# Fitting a minibinder to a Sphingomonas heme-binding protein

A methionine, flanked by two prolines, sits in a loop on the surface of a heme-binding protein from Sphingomonas. Around it lie an alanine-rich helix and a more polar stretch carrying arginine, lysine and tyrosine. This patch was the target for a 67-residue minibinder.

Target sequence: MPLPSCAGSRSKPKQGSIRYDRFGRHDVTLTLAEAQAMAAAVQDAATTRALQPLAIVVLDAGSHDLVVLRSERAGFYRVEIARAKATSCLGMGLDGAELADRAKAAPAFYAALAATMSGGMLPMPGGVLLRDATGMVVGAVGVSGDTGANDDLAIRDGLTAVRQTS

Starting binder: SELKEKILNHPEFRNAPDYEEGKKALEEIFKDGDVDRDEFLEKLFELLKEFGSDVVEDILVILKSLS

Predicted starting complex, target first:
Amino acid sequence: MPLPSCAGSRSKPKQGSIRYDRFGRHDVTLTLAEAQAMAAAVQDAATTRALQPLAIVVLDAGSHDLVVLRSERAGFYRVEIARAKATSCLGMGLDGAELADRAKAAPAFYAALAATMSGGMLPMPGGVLLRDATGMVVGAVGVSGDTGANDDLAIRDGLTAVRQTS
Amino acid sequence: SELKEKILNHPEFRNAPDYEEGKKALEEIFKDGDVDRDEFLEKLFELLKEFGSDVVEDILVILKSLS
């Protein structure tokens, strides 16, 4: 008994295709190339906006460093602050601007987290979750060196630039 | 206090664009006397109600550099 062909027209995946493993499951891993492109775009935005020297950290969803960039004149702890911003976003599932609002509402709780989870909780603007086309978190970017508002603007400009070139 | 003086004399603090706001923040933290590091952190996050996150971040950078 021959089976009917269910092969409809072959269609290309849309631009920005989701990668799949051999069992058809979504690949949620942020690649090094994607992380490098993101970090470069944030640095380009910082240069265009004439921001103070920045540290930029891009983490995968497991909170591992993929890219660490530091301008030569950025303070030597700015990388650790940028990483903590990105880690805090991943750990809480929120962007840094939202974490800052929550820390204003509950300062003792966030101070306790910061004191006990060294480098793990920094509820400040300048951290943003990275999401794939389906909305799944695949990583985070953290930035330190200018104001939190300007750090966030550099990230937003970088996200726009990466999306336009991919 | 030793912590207050270390922060006030730190080159990144003294040269920060928000130096005057940073001084006011430190004066608020220490207004009732000296504090240990745990009390300092709690008071610092309380400042988010009255000061921008930029001031808080700059003080955290300096505190990290002192440890």
């Amino acid at each position: 008994m021959p089976l009917p062909s269910c092969a409809g027209s072959r269609s290309k995946p849309k631009q920005g295709s989701i990668r799949y493993d051999r069992f058809g499951r979504h690949d949620v891993t942020l690649t090094l190339a994607e992380a490098q492109a993101m970090a470069a775009a944030v640095q380009d935005a910082a240069t265009t906006r004439a921001l103070q020297p920045l540290a930029i950290v891009v983490l995968d969803a497991g909170s591992h460093d993929l890219v660490v960039l530091r301008s030569e004149r950025a303070g030597f702890y700015r990388v650790e602050i940028a990483r903590a911003k990105a880690t805090s976003c991943l750990g809480m599932g929120l962007d840094g601007a939202e974490l800052a609002d929550r820390a204003k509402a509950a300062p003792a709780f966030y101070a306790a987290l910061a004191a006990t989870m060294s480098g793990g909780m920094l509820p400040m603007p300048g951290g943003v979750l990275l999401r794939d086309a389906t909305g799944m978190v695949v990583g985070a970017v953290g930035v330190s060196g200018d104001t939190g508002a300007n750090d966030d603007l550099a990230i937003r400009d970088g996200l726009t630039a990466v999306r336009q070139t991919s | 206090s030793e912590l207050k003086e270390k922060i006030l004399n730190h080159p990144e603090f003294r040269n920060a664009p928000d130096y005057e706001e940073g001084k006011k923040a430190l004066e608020e933290i220490f207004k009732d006397g000296d504090v240990d590091r745990d009390e300092f952190l709690e008071k610092l996050f309380e400042l988010l109600k009255e000061f921008g996150s930029d001031v808080v971040e700059d003080i955290l950078v300096i505190l990290k550099s002192l440890s």

All structures and binding outcomes here were computed rather than measured. Each design carried one new mutation in the binder and was compared with the baseline, the best design up to that point.

## The methionine loop

The first design made V56I in the binder's helix 5, where the valine rested against that methionine, the target's M124. The mutation left the binder neither more nor less potent in the prediction, and the baseline stayed. Isoleucine kept the M124 contact. Elsewhere, binder L41 reached target A111, while binder D54 lost its hydrogen bond to the backbone of target G148. The extra carbon seemed to be tolerated without adding anything.

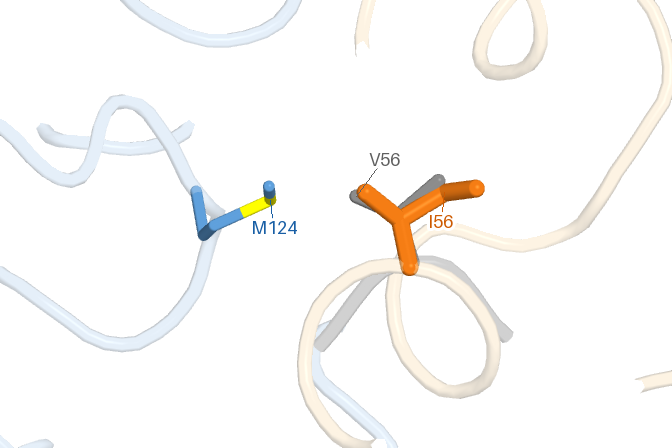
V56I beside target M124, with the old side chain in gray, the new one in orange and target residues in blue. Each close-up shows one of several predicted models, with close polar atoms joined by dashes; a bond that most other predictions lack is treated as absent in the text.

L48K changed a leucine in helix 4 that lay against the target's K104 and M124. After this mutation, the binder showed a predicted loss in affinity and was set aside. No reliable bound arrangement emerged, so the lysine's contacts were unknown. Replacing a hydrophobic side chain with a positive charge next to a target lysine was a plausible cause.

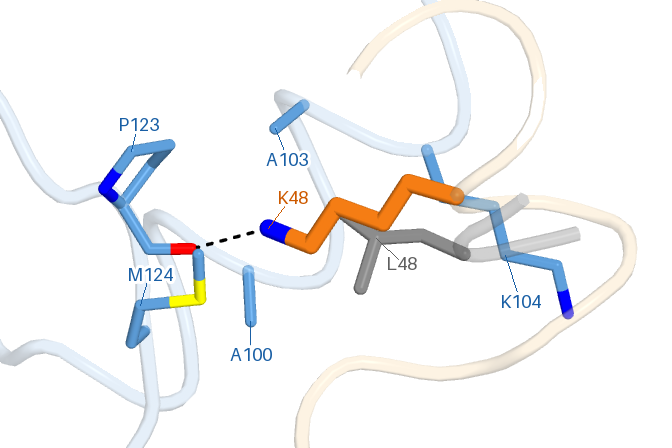
L48K with target A100, A103, K104, P123 and M124.

## Around the target's R78

V61D altered a helix 5 valine that packed against the target's R78 and I81. Next to the baseline, the variant was predicted to bind worse, and it was dropped. Its placement on the target was uncertain. Aspartate can pair with arginine, but here it probably paid too much for burying a charge against isoleucine.

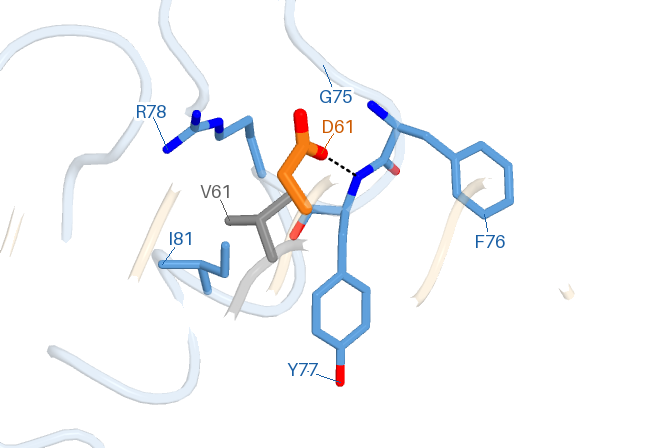
V61D with target G75, F76, Y77, R78 and I81.

E12P came in helix 2, where the glutamate only grazed the target's G75. Predicted binding went down, and the baseline held. Again the complex could not be modelled with confidence. With so little contact to lose, the cause may have been proline's rigid backbone disturbing the binder's local shape.

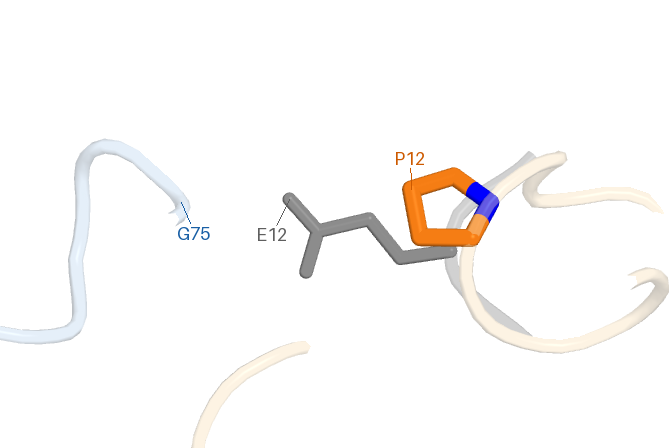
E12P near target G75, with the variant laid onto the earlier design's pose.

## The alanine-rich helix

F45S replaced a helix 4 phenylalanine that spanned the target's P107, Y110, A111, A114, P123 and M124. It rendered the binder less potent in the prediction and was not kept. The variant found no convincing position on the target. A small, polar serine presumably could not cover the nonpolar surface that the ring had occupied.

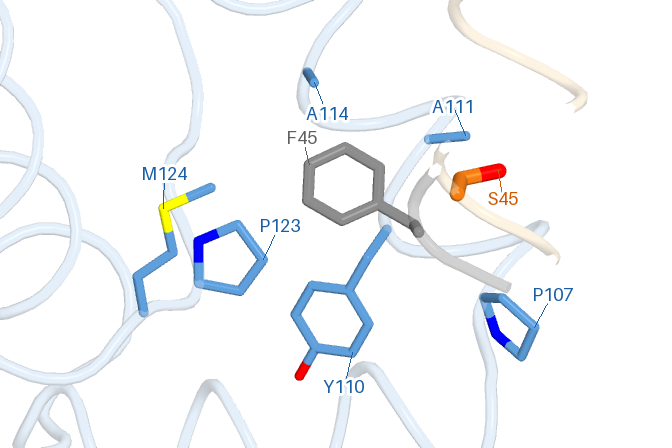
F45S with target P107, Y110, A111, A114, P123 and M124.

About a turn earlier in the same helix, E42Q changed a glutamate that leaned on the target's A108. The binder showed a computed gain in affinity, and this design became the baseline. The glutamine just brushed target A111, and binder S65 picked up target F76. Those contacts did little to explain the gain, although a neutral amide may have been easier than a charge to place beside alanines.

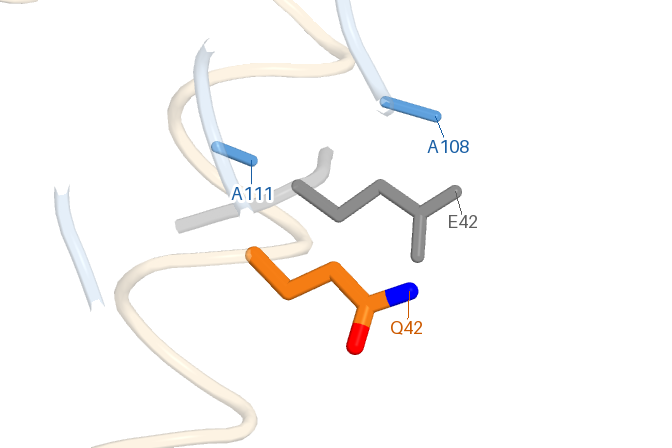
E42Q with target A108 and A111.

On this baseline, F45A cut back the ring that now packed against the target's Y110, A111, A114 and P123. The variant was predicted to bind far worse and was discarded. It had no dependable bound structure. Because alanine is nonpolar, the result suggested that lost bulk, and not just serine's polarity, mattered at this position.

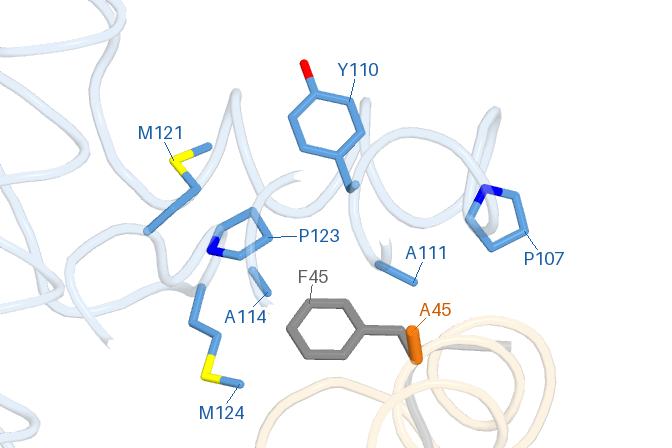
F45A with target P107, Y110, A111, A114, M121, P123 and M124.

## The target's G75 to I81 stretch

D58F swapped out a helix 5 aspartate that formed a salt bridge with the target's R78. Modelled binding fell, so the aspartate stayed. The phenylalanine made no consistent contact with the target. Other contacts shifted both ways: binder L60 gained target L122, for example, while binder L48 lost target M124. The likeliest explanation was that a charge pair had been given up and the ring found nothing to replace it.

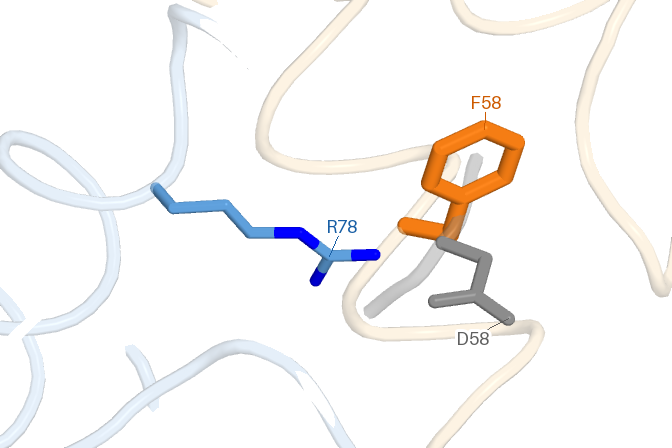
D58F beside target R78.

E12F changed the helix 2 glutamate, which at this point lightly touched the target's G75 and F76. It rendered the binder far more potent in the prediction and was carried forward with E42Q.

The new ring packed against target G75, F76, Y77, R78 and I81. Binder H10 also settled against target F76 and Y77, and binder P17 reached target Q52. Some contacts disappeared, including the salt bridge from binder E57 to target R78 and the hydrogen bond from binder D54 to target G148. The ring apparently more than paid for them by covering aromatic and aliphatic surface that glutamate had left mostly unused.

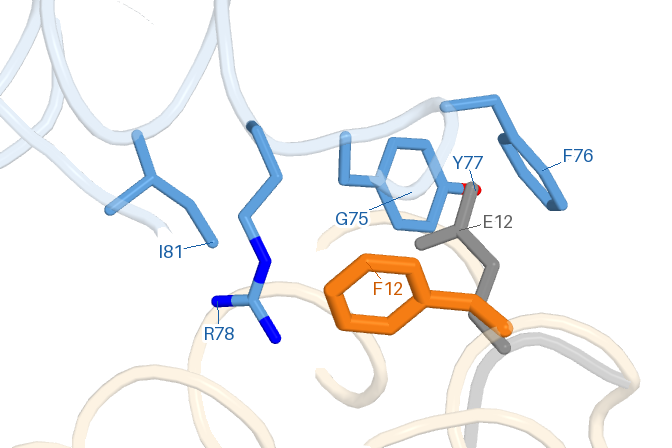
E12F with target G75, F76, Y77, R78 and I81, with the old binder laid onto the new pose.

## Helix 4 along the target's A103 to A114

E46Y replaced a glutamate that sat against the target's P107. The binder showed a predicted loss in affinity, and the design was left behind. Tyrosine touched the same proline and found no further partner. Binder E57 regained its salt bridge to target R78 but lost a hydrogen bond to target S144, and binder P17 and Q42 lost contacts too. These mixed changes gave no clear cause.

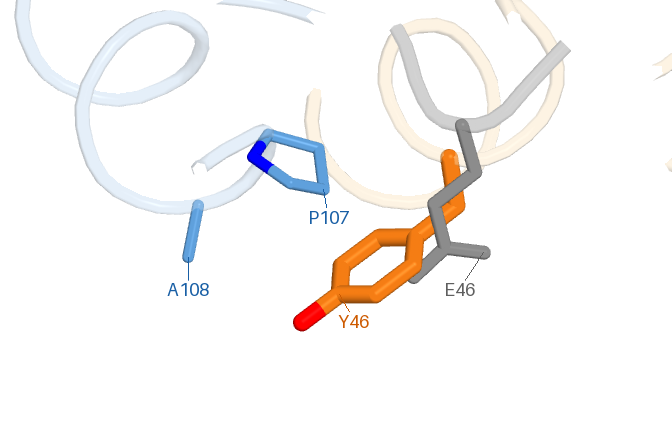
E46Y with target P107 and A108.

K49N changed a lysine that made only glancing contact with the target's K104. Next to the baseline, it was predicted to bind worse and was not adopted. The asparagine did pack against K104 and hydrogen-bond to its backbone. However, binder Q42 lost target A108, binder E57 lost its bond to target S144, and binder S53 moved from target P125 to M124. The local gain may have been outweighed by these shifts.

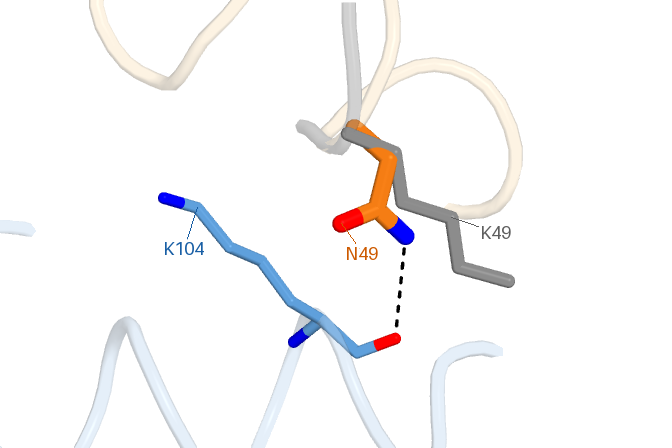
K49N beside target K104.

L48Y enlarged the leucine that now rested on the target's A103 and M124. Predicted binding was about flat, and the baseline kept its leucine. Tyrosine retained both contacts, added target A100 and K104, and hydrogen-bonded to the backbone of target P123. Meanwhile, the binder lost contacts with target Q52, A108 and P125 and gained a few others. Taken with the lysine result, this suggested that the position accepted a larger, uncharged side chain without benefiting from it.

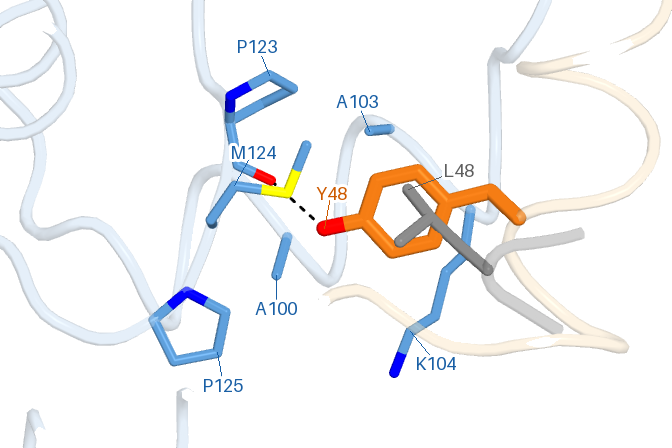
L48Y with target A100, A103, K104, P123, M124 and P125.

F45L put a leucine in place of the ring lying across the target's P107, Y110, A111, A114 and P123. It rendered the binder far less potent in the prediction and was rejected. Leucine held on to P107, Y110 and A111 but no longer reached A114 or P123. Hydrophobicity alone was apparently not enough, and the site seemed to need phenylalanine's length and flat face.

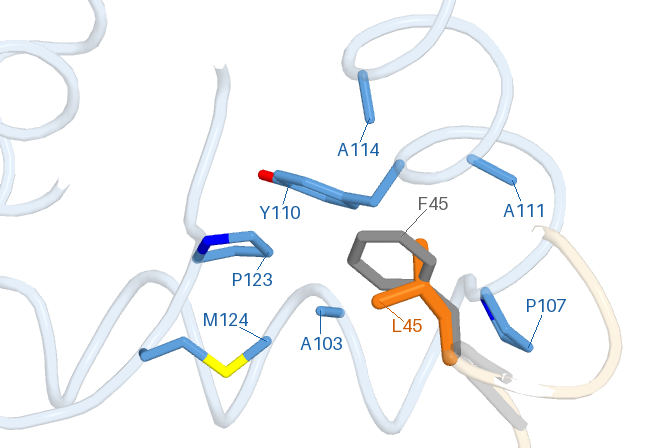
F45L with target A103, P107, Y110, A111, A114, P123 and M124.

## Across the site, from the target's G75 to G148

F12N exchanged the helix 2 ring, packed against the target's G75, F76, Y77, R78 and I81, for a small amide. The binder showed a large predicted loss in affinity, so phenylalanine remained. The variant could not be placed on the target with confidence. Like glutamate and proline, asparagine lacks a broad nonpolar face, which supported the idea that the ring's packing drove the earlier gain.

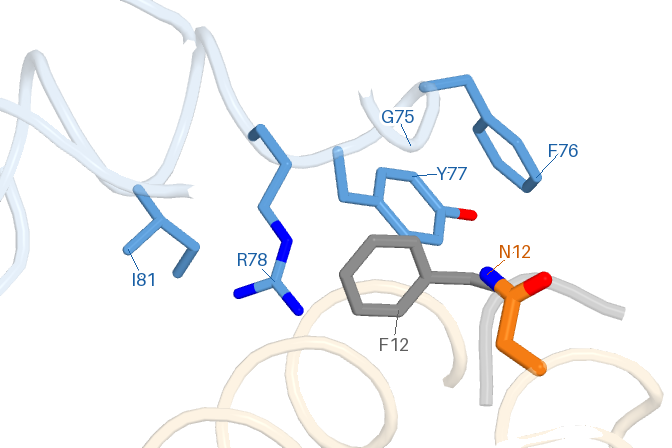
F12N with target G75, F76, Y77, R78 and I81.

D54E lengthened a helix 5 aspartate that touched the target's T147. The variant was predicted to bind better and became the baseline. Glutamate kept the T147 contact and hydrogen-bonded to the backbone of target G148. Aspartate had made that bond in some designs and missed it in others, so the extra methylene probably brought the same charge within easier reach.

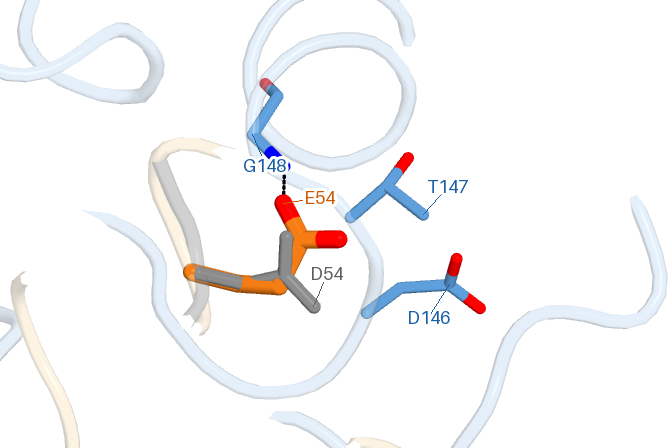
D54E with target D146, T147 and G148.

F45A was then tested on this baseline, where the ring still covered the target's P107, Y110, A111, A114 and P123. Predicted binding dropped sharply, and the mutation was not kept. This time the model showed a bound complex, in which alanine touched only P107 and A111. Binder E57 also replaced binder L60 against target L122. The gains made elsewhere evidently could not make up for the missing ring.

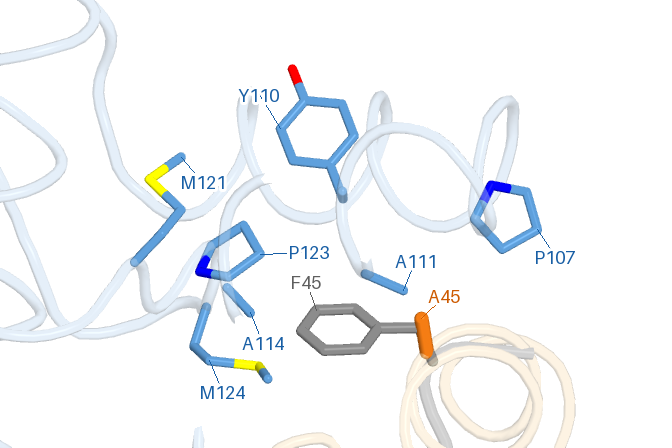
F45A with target P107, Y110, A111, A114, M121, P123 and M124.

## The whole interface

The best design overall was E12F+E42Q+D54E. It was predicted to bind far better than the starting binder, and its interface was modelled with confidence.

Final binder: SELKEKILNHPFFRNAPDYEEGKKALEEIFKDGDVDRDEFLQKLFELLKEFGSEVVEDILVILKSLS

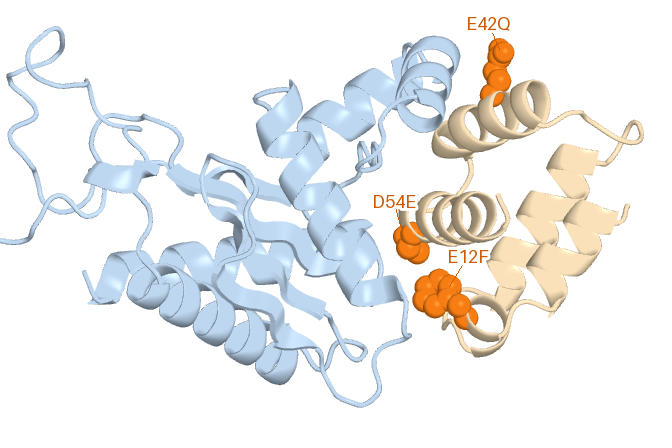
The final complex, with the target in pale blue, the binder in pale orange and the side chains that differ from the start as orange spheres.

The predictions favored two aromatic anchors on the binder: F45 between the target's alanine-rich helix and P123, and F12 against the target's G75 to I81 stretch. Every alternative tried at either position fared worse, even leucine at 45. Around them, the models favored uncharged, largely hydrophobic side chains: leucine or tyrosine at 48 and valine or isoleucine at 56, all against target M124, and valine at 61 against target I81.

Among the binder's polar positions, they favored aspartate at 58 to pair with target R78, glutamate at 54 to reach the backbone of target G148, and neutral glutamine at 42. Binder E57 also paired with target K85 and hydrogen-bonded to target S144, though it was never varied.

The changes to avoid, by these predictions, were shrinking either anchor, putting lysine at 48 or aspartate at 61, and adding rings at 46 or 58, where they found no new surface to cover. Extra local contacts, as with asparagine at 49 or tyrosine at 48, were not enough on their own to improve predicted binding.